# Editing a minibinder against a small peptidoglycan-associated lipoprotein

The target was a small peptidoglycan-associated lipoprotein from Bacillales, or possibly one domain of it.

Target sequence: MKLKLGSIFFSMFLLAACSTVDSDALANINLDGEGYHLLFFSDEEKIKLENNYYDVLLDLRKKFPNEMADVILVQSTNKNEKIKKFDVSVYPTLIVIKDGEEKTRIEGKKSKREIMNHLMDAMEKQKTK

Starting binder sequence: PPNKKLRELVEIAKKDPKALGEAAMLLQGKNLYLQELEEHKDSPAIRAEAKALYQEFMAIMNQ

This is the structural model for those sequences.
């Protein structure tokens, strides 16, 4: 019996010695700080609805790297107190915060054009012509 | 076209593995891989390419 438990201890020890991954970016971010902060609220059961969001975020990161520098994924299971004030109940949801203030939010399945238009407006880039 | 978005994500990760933050990059890689497997159950060649791309992606992300 003792030898069987020893294998489990080796596995746990090796995992702890290999690396630490900081997956809770909310602990390290100041949402009230200057600049843009984007919160993407994701749910594993709604992943099929998220593809257009990822496509637009990656495209805008290339075009506006300063504004898009701070994108944080928030999974639906995350109960951090910092995000309770956003009252997110629809997944996916993308929230744009500028200088501590919510500028816009996008909820549910949306086209790439809808997402792009919302984000461009929130970043005060090319508007209606 | 099969595996297009997964190939594109691999190329993005090569240049900027934190383009969306590490967690979102990892989630998107997993989601694209699983979507290719679901859509191409009947194509061993497409599924093998998807696996190779996902393995390459994970190797980049673990650097």
């Amino acid at each position: 019996m003792k030898l069987k438990l020893g294998s489990i201890f080796f596995s746990m020890f090796l995992l702890a010695a290999c690396s630490t991954v900081d997956s809770d970016a909310l602990a390290n971010i100041n949402l009230d700080g200057e600049g843009y902060h984007l919160l993407f609220f994701s749910d594993e059961e709604k992943i099929k609805l998220e593809n257009n969001y990822y496509d637009v975020l990656l495209d805008l990161r290339k075009k506006f790297p300063n504004e898009m520098a701070d994108v944080i994924l928030v999974q639906s299971t995350n109960k951090n107190e910092k995000i309770k004030k956003f009252d997110v109940s629809v997944y996916p949801t993308l929230i744009v915060i500028k200088d501590g203030e919510e500028k816009t939010r996008i909820e549910g399945k949306k086209s790439k054009r809808e997402i792009m238009n919302h984000l461009m407006d929130a970043m005060e880039k090319q508007k209606t012509k | 076209p099969p595996n297009k978005k997964l190939r594109e994500l691999v190329e993005i990760a090569k240049k900027d593995p934190k383009a969306l933050g590490e967690a979102a990059m990892l989630l998107q890689g997993k989601n694209l891989y699983l979507q290719e497997l679901e859509e191409h159950k009947d194509s061993p060649a497409i599924r093998a390419e998807a696996k190779a791309l996902y393995q390459e992606f994970m190797a980049i992300m673990n650097q």

Every structure and binding outcome described here came from computation rather than measurement.

1. G21Y was predicted to weaken affinity relative to the starting design, which served as the parent sequence until a mutant improved on it. The edit replaced a flexible glycine in a binder loop with a large aromatic residue. Neither version could be placed reliably on the target, so no contact could account for the decline, and Gly21 stayed.

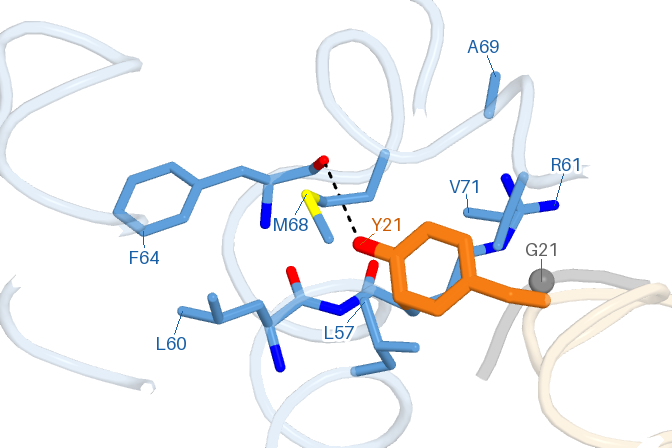
G21Y near target Leu57, Arg61, Phe64 and Val71, with the old binder laid onto the new pose, the old side chain in gray, the new one in orange and target residues in blue. The close-ups each come from a single predicted structure, whose polar contacts are dashed; the text follows the consensus of the predictions, so the two can differ.

2. K30N moved predicted binding downward. It exchanged a long, positively charged side chain in the binder's second helix for a short, neutral amide. Asparagine generally suits helices less well than lysine, but with no dependable pose for either design, that explanation remained a guess. The edit was dropped.

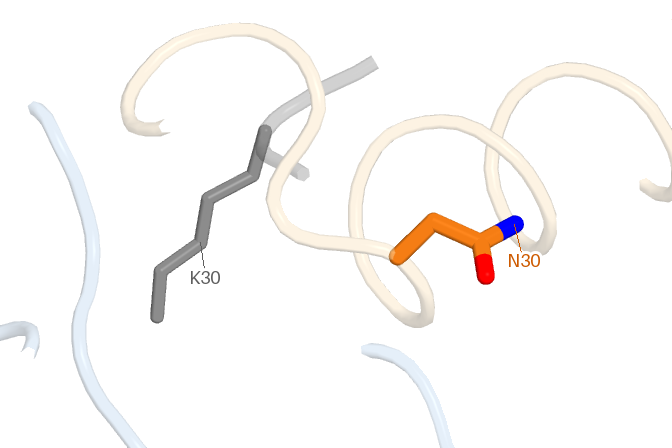
K30N, with the old binder laid onto the new pose and no target residue near enough to draw.

3. I12V+L20F likely disfavored complex formation, according to the prediction. The mutant shortened a hydrophobic side chain in the binder's first helix and enlarged one in its loop. Its position on the target was still unresolved, and the effects of the two edits could not be separated. Neither was kept.

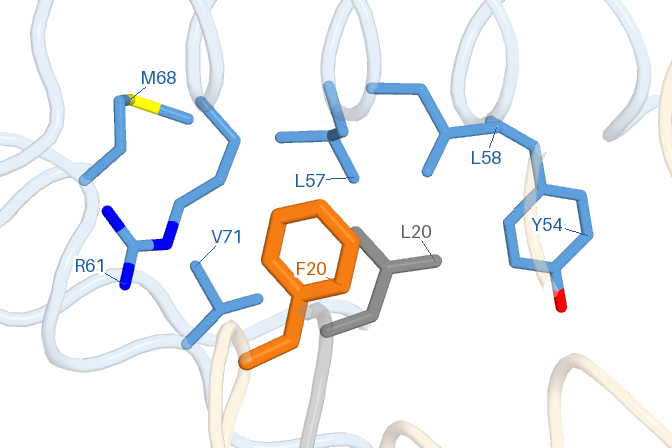
L20F among target Tyr54, Leu57, Leu58, Arg61, Met68 and Val71.

4. For K18L+A23V, the computed result was weaker binding. The binder lost a positive charge from its loop and gained a branched side chain in its second helix. This extra hydrophobic surface did not produce a well-defined complex, leaving no contacts to interpret, and the parent sequence was unchanged.

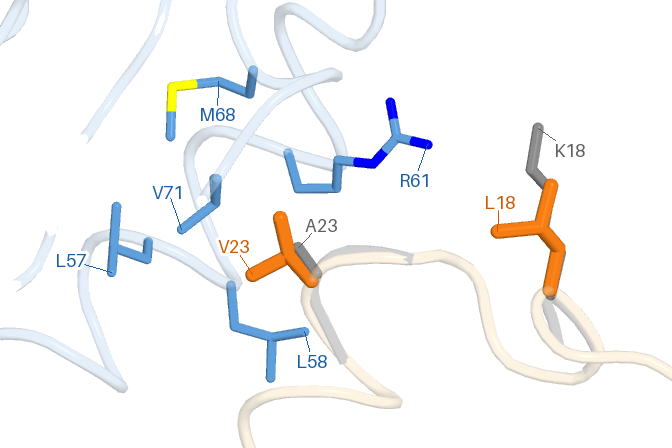
K18L+A23V near target Leu57, Leu58, Arg61, Met68 and Val71, with the old binder superimposed on the new pose.

5. K18G+L27Q was predicted to improve affinity greatly, and the binder now took up a credible position on the target. Its new Gln27, in the second helix, hydrogen-bonded to target Ser42 and rested against target Leu73, both strand residues. Binder Gly18, in the loop, only grazed target Arg61 and Asp70. Glutamine can pack with its carbon chain while its amide forms hydrogen bonds unavailable to a leucine side chain, which plausibly suited this partly polar patch. Glycine may also have let the loop adopt a better shape, so neither edit could take sole credit. The mutant became the parent sequence.

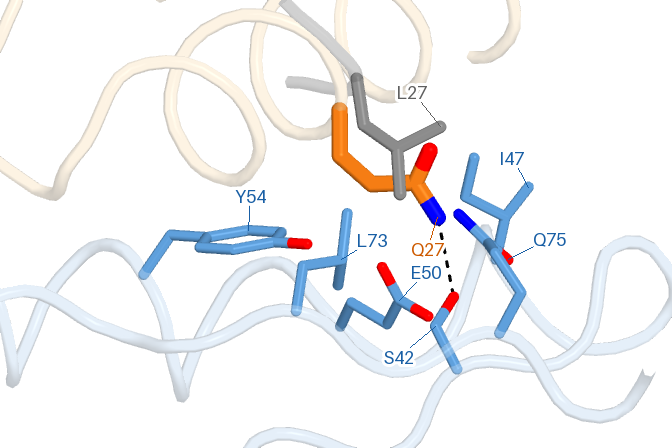
L27Q among target Ser42, Ile47, Glu50, Tyr54, Leu73 and Gln75.

6. With Q28H, the direction of predicted binding was upward. At this position in the binder's second helix, glutamine and histidine both lay against target Tyr54. The flat histidine ring may have fitted the tyrosine better than a flexible glutamine did, although the unchanged partner did not itself explain the gain. The edit joined K18G+L27Q in the parent sequence.

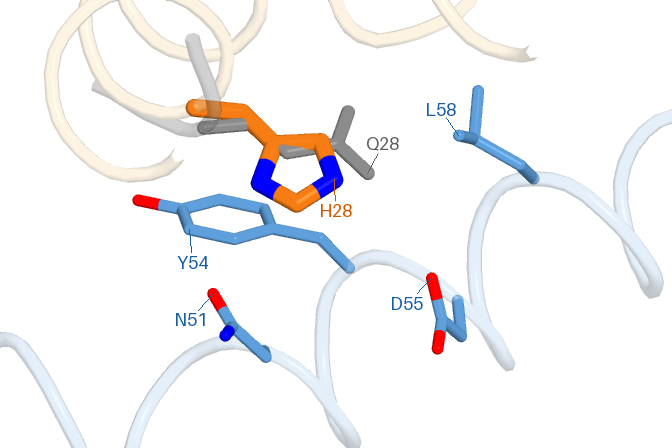
Q28H beside target Asn51, Tyr54, Asp55 and Leu58.

7. G18Y was expected to leave complex formation about as favorable as before. In the parent sequence, the backbone of binder Gly18 now hydrogen-bonded to target Arg61, whereas Tyr18 merely brushed target Arg61 and Asp70. The tolerance of so large a side chain suggested that neither glycine nor its hydrogen bond was essential at this loop position. Gly18 was retained.

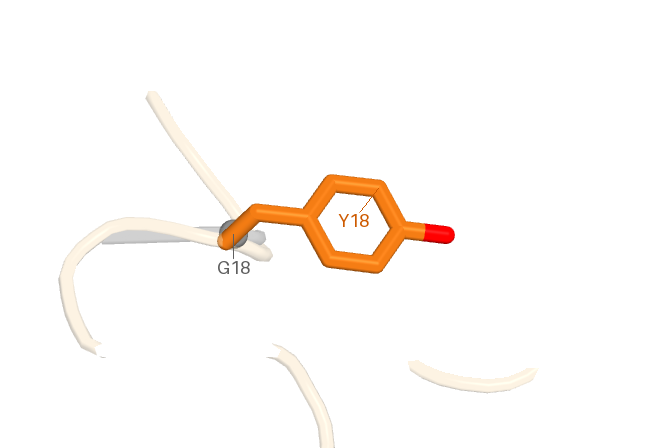
G18Y, with no target residue close enough to be shown.

8. Weaker binding was computed for L20A. Binder Leu20 had reached from the loop to Tyr54, Leu57 and Leu58 on a target helix, while its backbone hydrogen-bonded to that of target Val71. Ala20 kept only the contact with Leu58. Nearby, binder Ala19 lost its backbone hydrogen bond to target Arg61, and binder Ala24 no longer packed against Val71. Alanine was probably too small to fill this hydrophobic patch and hold the neighboring residues in place. Leu20 stayed.

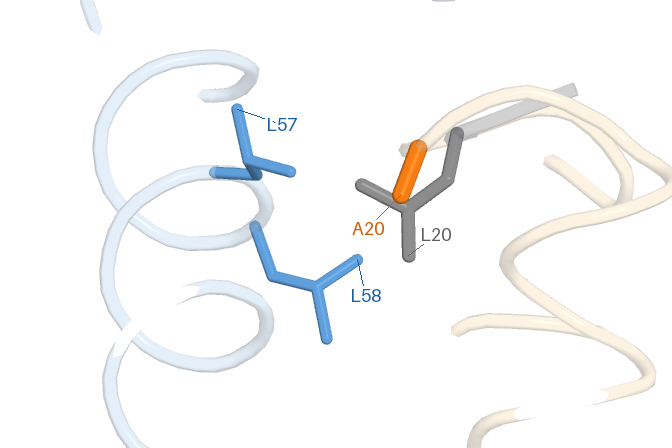
L20A beside target Leu57 and Leu58, with the old binder laid onto the new pose.

9. K4E left predicted affinity essentially as it was. Neither lysine nor glutamate at this position in the binder's first helix made a lasting contact with the target, which probably explained why even a reversal of charge mattered so little. The edit was not carried forward.

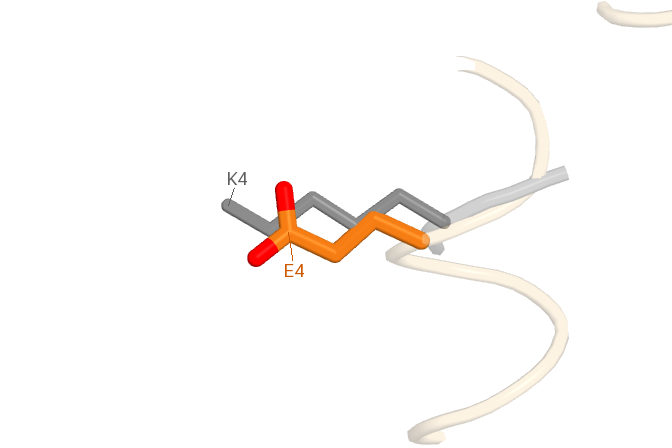
K4E, with no target residue within drawing distance.

10. I12Y+A19E shifted modelled binding downward. In the binder's first helix, Tyr12 leaned on target Leu58 as isoleucine had. In its loop, Glu19 preserved the backbone hydrogen bond to target Arg61 and added packing against Leu58 and Arg61. These contacts did not explain the loss. Bringing polar groups up to a hydrophobic leucine may have carried a cost, but neither edit was tested alone, and both were discarded.

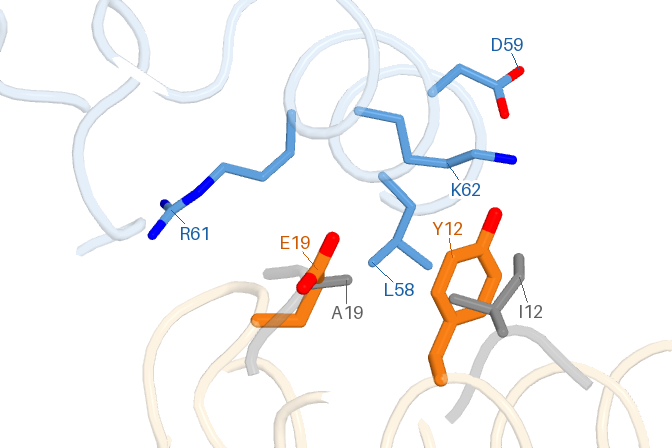
I12Y+A19E near target Leu58, Asp59, Arg61 and Lys62.

11. K5L+Q35M was predicted to disfavor complex formation. Binder Lys5, in the first helix, had formed a salt bridge with target Asp55, despite lying near the like-charged target Lys112; Leu5 had no stable partner. Binder Gln35, in the second helix, had hydrogen-bonded to target Asn51, which Met35 scarcely reached. Elsewhere, binder Leu20 gained packing against target Val71, and binder His28 gained a hydrogen bond to Asp55. These gains apparently failed to offset the lost polar pairings, although each edit's share was unknown. The parent sequence stood.

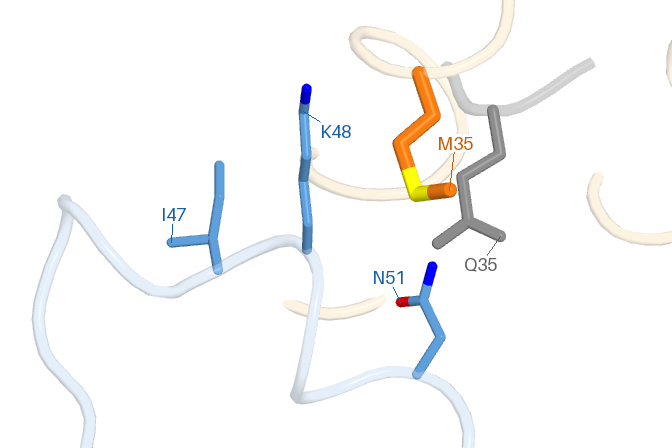
Q35M beside target Ile47, Lys48 and Asn51.

12. The calculation for K5N+H28W gave much weaker binding. Binder Asn5, short and uncharged, made only glancing contact with target Asp55 in place of the salt bridge. Binder Trp28 still met target Tyr54 and extended to Leu58, but the binder as a whole shifted. Its Leu20 came away from Tyr54 and Leu58, and its Ala19 lost the backbone hydrogen bond to target Arg61. The bulky tryptophan may have competed with Leu20 for the same surface, though the missing salt bridge could also have contributed. Neither edit was adopted.

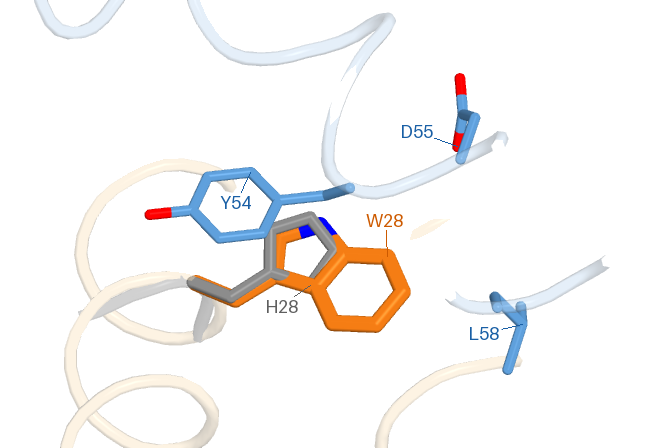
H28W beside target Tyr54, Asp55 and Leu58, with the old binder superimposed on the new pose.

13. G18K+L20F lowered the predicted affinity. In the binder loop, Lys18 lacked the backbone hydrogen bond that glycine had made to target Arg61 and found no other steady contact. Binder Phe20 kept the backbone bond to target Val71 and the packing against target Tyr54 and Leu58, but lay against Val71 instead of Leu57. Binder Gln27 gained packing with Tyr54, while binder Ala19 lost its bond to Arg61 and binder Ala24 its contact with Val71. The loop appeared less well seated, and the mutant was set aside.

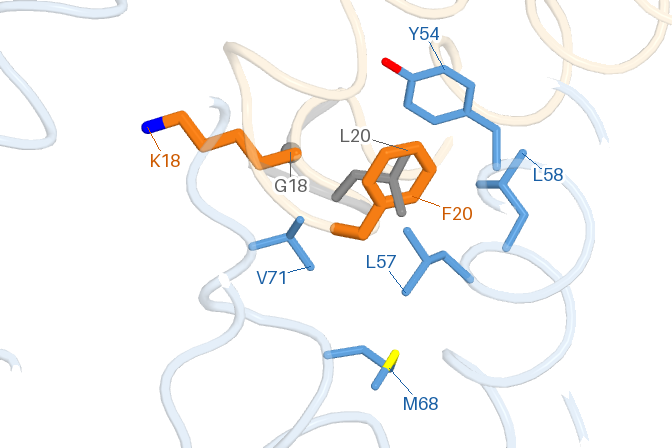
G18K+L20F near target Tyr54, Leu57, Leu58, Met68 and Val71, with the old binder laid onto the new pose.

14. L20W+Q35N sent predicted binding sharply downward. Binder Leu20 had occupied the patch formed by target Tyr54, Leu57 and Leu58, and binder Gln35 had bonded to target Asn51, but the mutant could no longer be positioned with confidence. Tryptophan may have been too large for the patch, or asparagine too short to reach its partner. Without a reliable structure neither idea could be checked, and both edits were dropped.

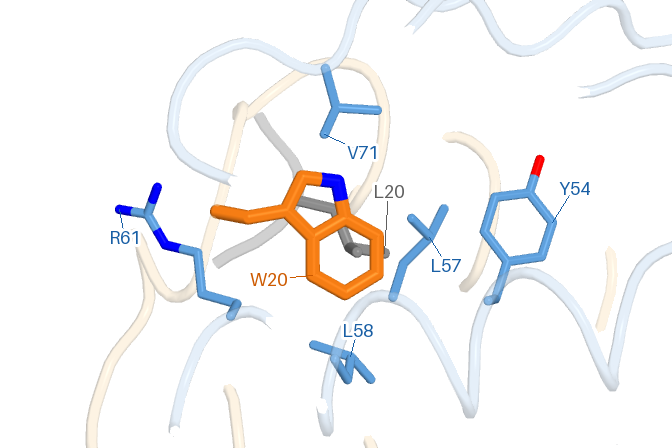
L20W among target Tyr54, Leu57, Leu58, Arg61 and Val71.

15. L20F alone was expected to disfavor complex formation strongly. As in mutant 13, binder Phe20 traded packing against target Leu57 for Val71 while keeping its other contacts. Binder Ala19 again lost its bond to target Arg61, and binder Ala24 its packing against Val71. This isolated edit suggested that shape mattered as well as hydrophobicity, with a rigid ring fitting poorly where a branched leucine had sat. Mutant 13 had declined less, so Lys18 was probably not the cause of that loss, although the contacts did not clearly explain the difference. Leu20 was kept.

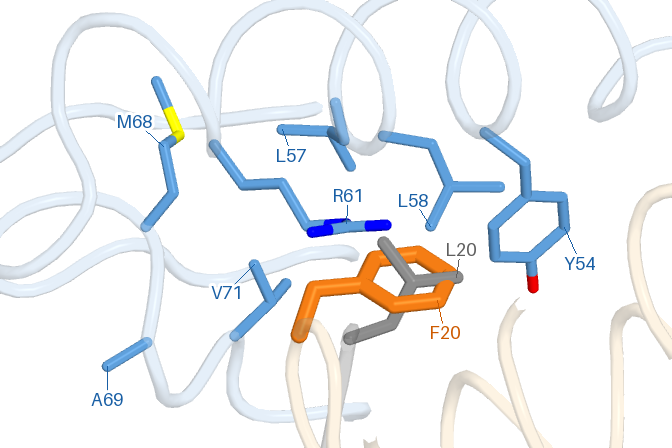
L20F surrounded by target Tyr54, Leu57, Leu58, Arg61, Met68, Ala69 and Val71.

16. For N31S, computed binding was about unaltered. Binder Asn31, in the second helix, had packed against target Ile47 and hydrogen-bonded to target Glu50. Ser31 kept the packing and bonded instead to the Ile47 backbone and to target Asn51. Binder Gln27 lost its hydrogen bonds to target Glu50 and Gln75 but gained packing against target Tyr54, while binder His28 gained hydrogen bonds to target Asn51 and Asp55. One polar network seemed to have replaced another of similar value, and the parent sequence retained Asn31.

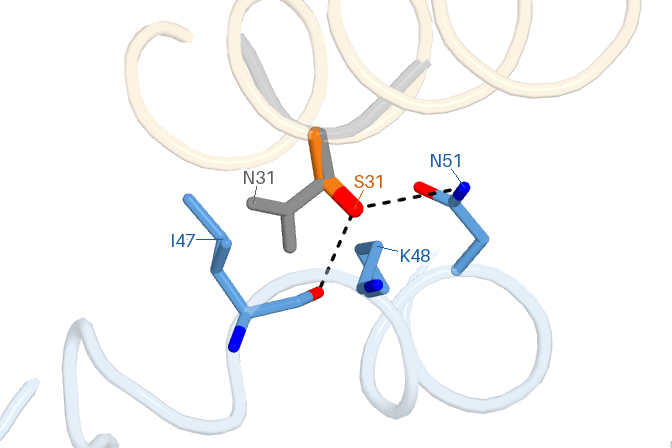
N31S beside target Ile47, Lys48 and Asn51, with the old binder superimposed on the new pose.

The best design overall was mutant 6, which carried K18G+L27Q+Q28H. It had a confidently modelled interface and was predicted to bind far better than the starting design.

Final binder sequence: PPNKKLRELVEIAKKDPGALGEAAMLQHGKNLYLQELEEHKDSPAIRAEAKALYQEFMAIMNQ

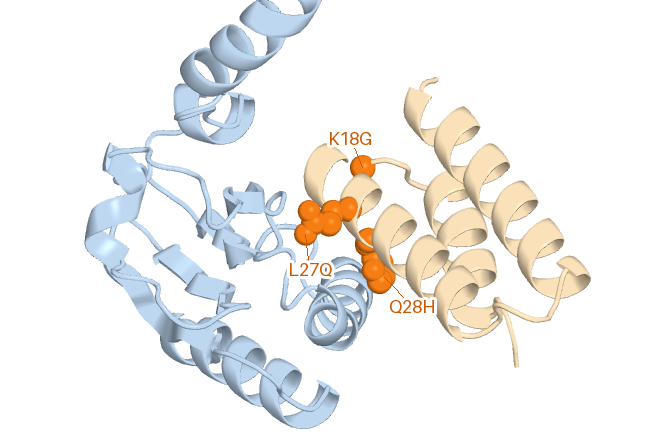
The whole final complex, with the target in pale blue, the binder in pale orange and the side chains changed by K18G+L27Q+Q28H as orange spheres.

The predictions favored a binder that combined closely fitted hydrophobic packing with polar contacts. Leucine was preferred at binder position 20, where it met target Tyr54, Leu57 and Leu58 and paired its backbone with that of target Val71. Around it, binder Ile12, Ala23 and Ala24 covered target Leu58, Leu73 and Val71, respectively, and the loop backbone engaged target Arg61. In the binder's second helix, histidine was preferred to glutamine at position 28, against Tyr54. Binder Gln27, introduced together with Gly18, hydrogen-bonded to target Ser42, Glu50, Tyr54 and Gln75 in the final model.

The favored design also paired binder Lys5 with target Asp55, binder Gln35 with target Asn51 and binder Glu38 with target Lys48, although positions 5 and 35 were changed only in double mutants and position 38 was never varied. The binder tolerated glutamate at position 4, tyrosine at 18 and serine at 31. The predictions argued most clearly against shrinking binder Leu20 to alanine or giving it an aromatic ring. On the less certain evidence of paired edits, they also discouraged tryptophan at binder position 28, larger polar residues at 12 and 19, and removal of the polar pairings at 5 and 35.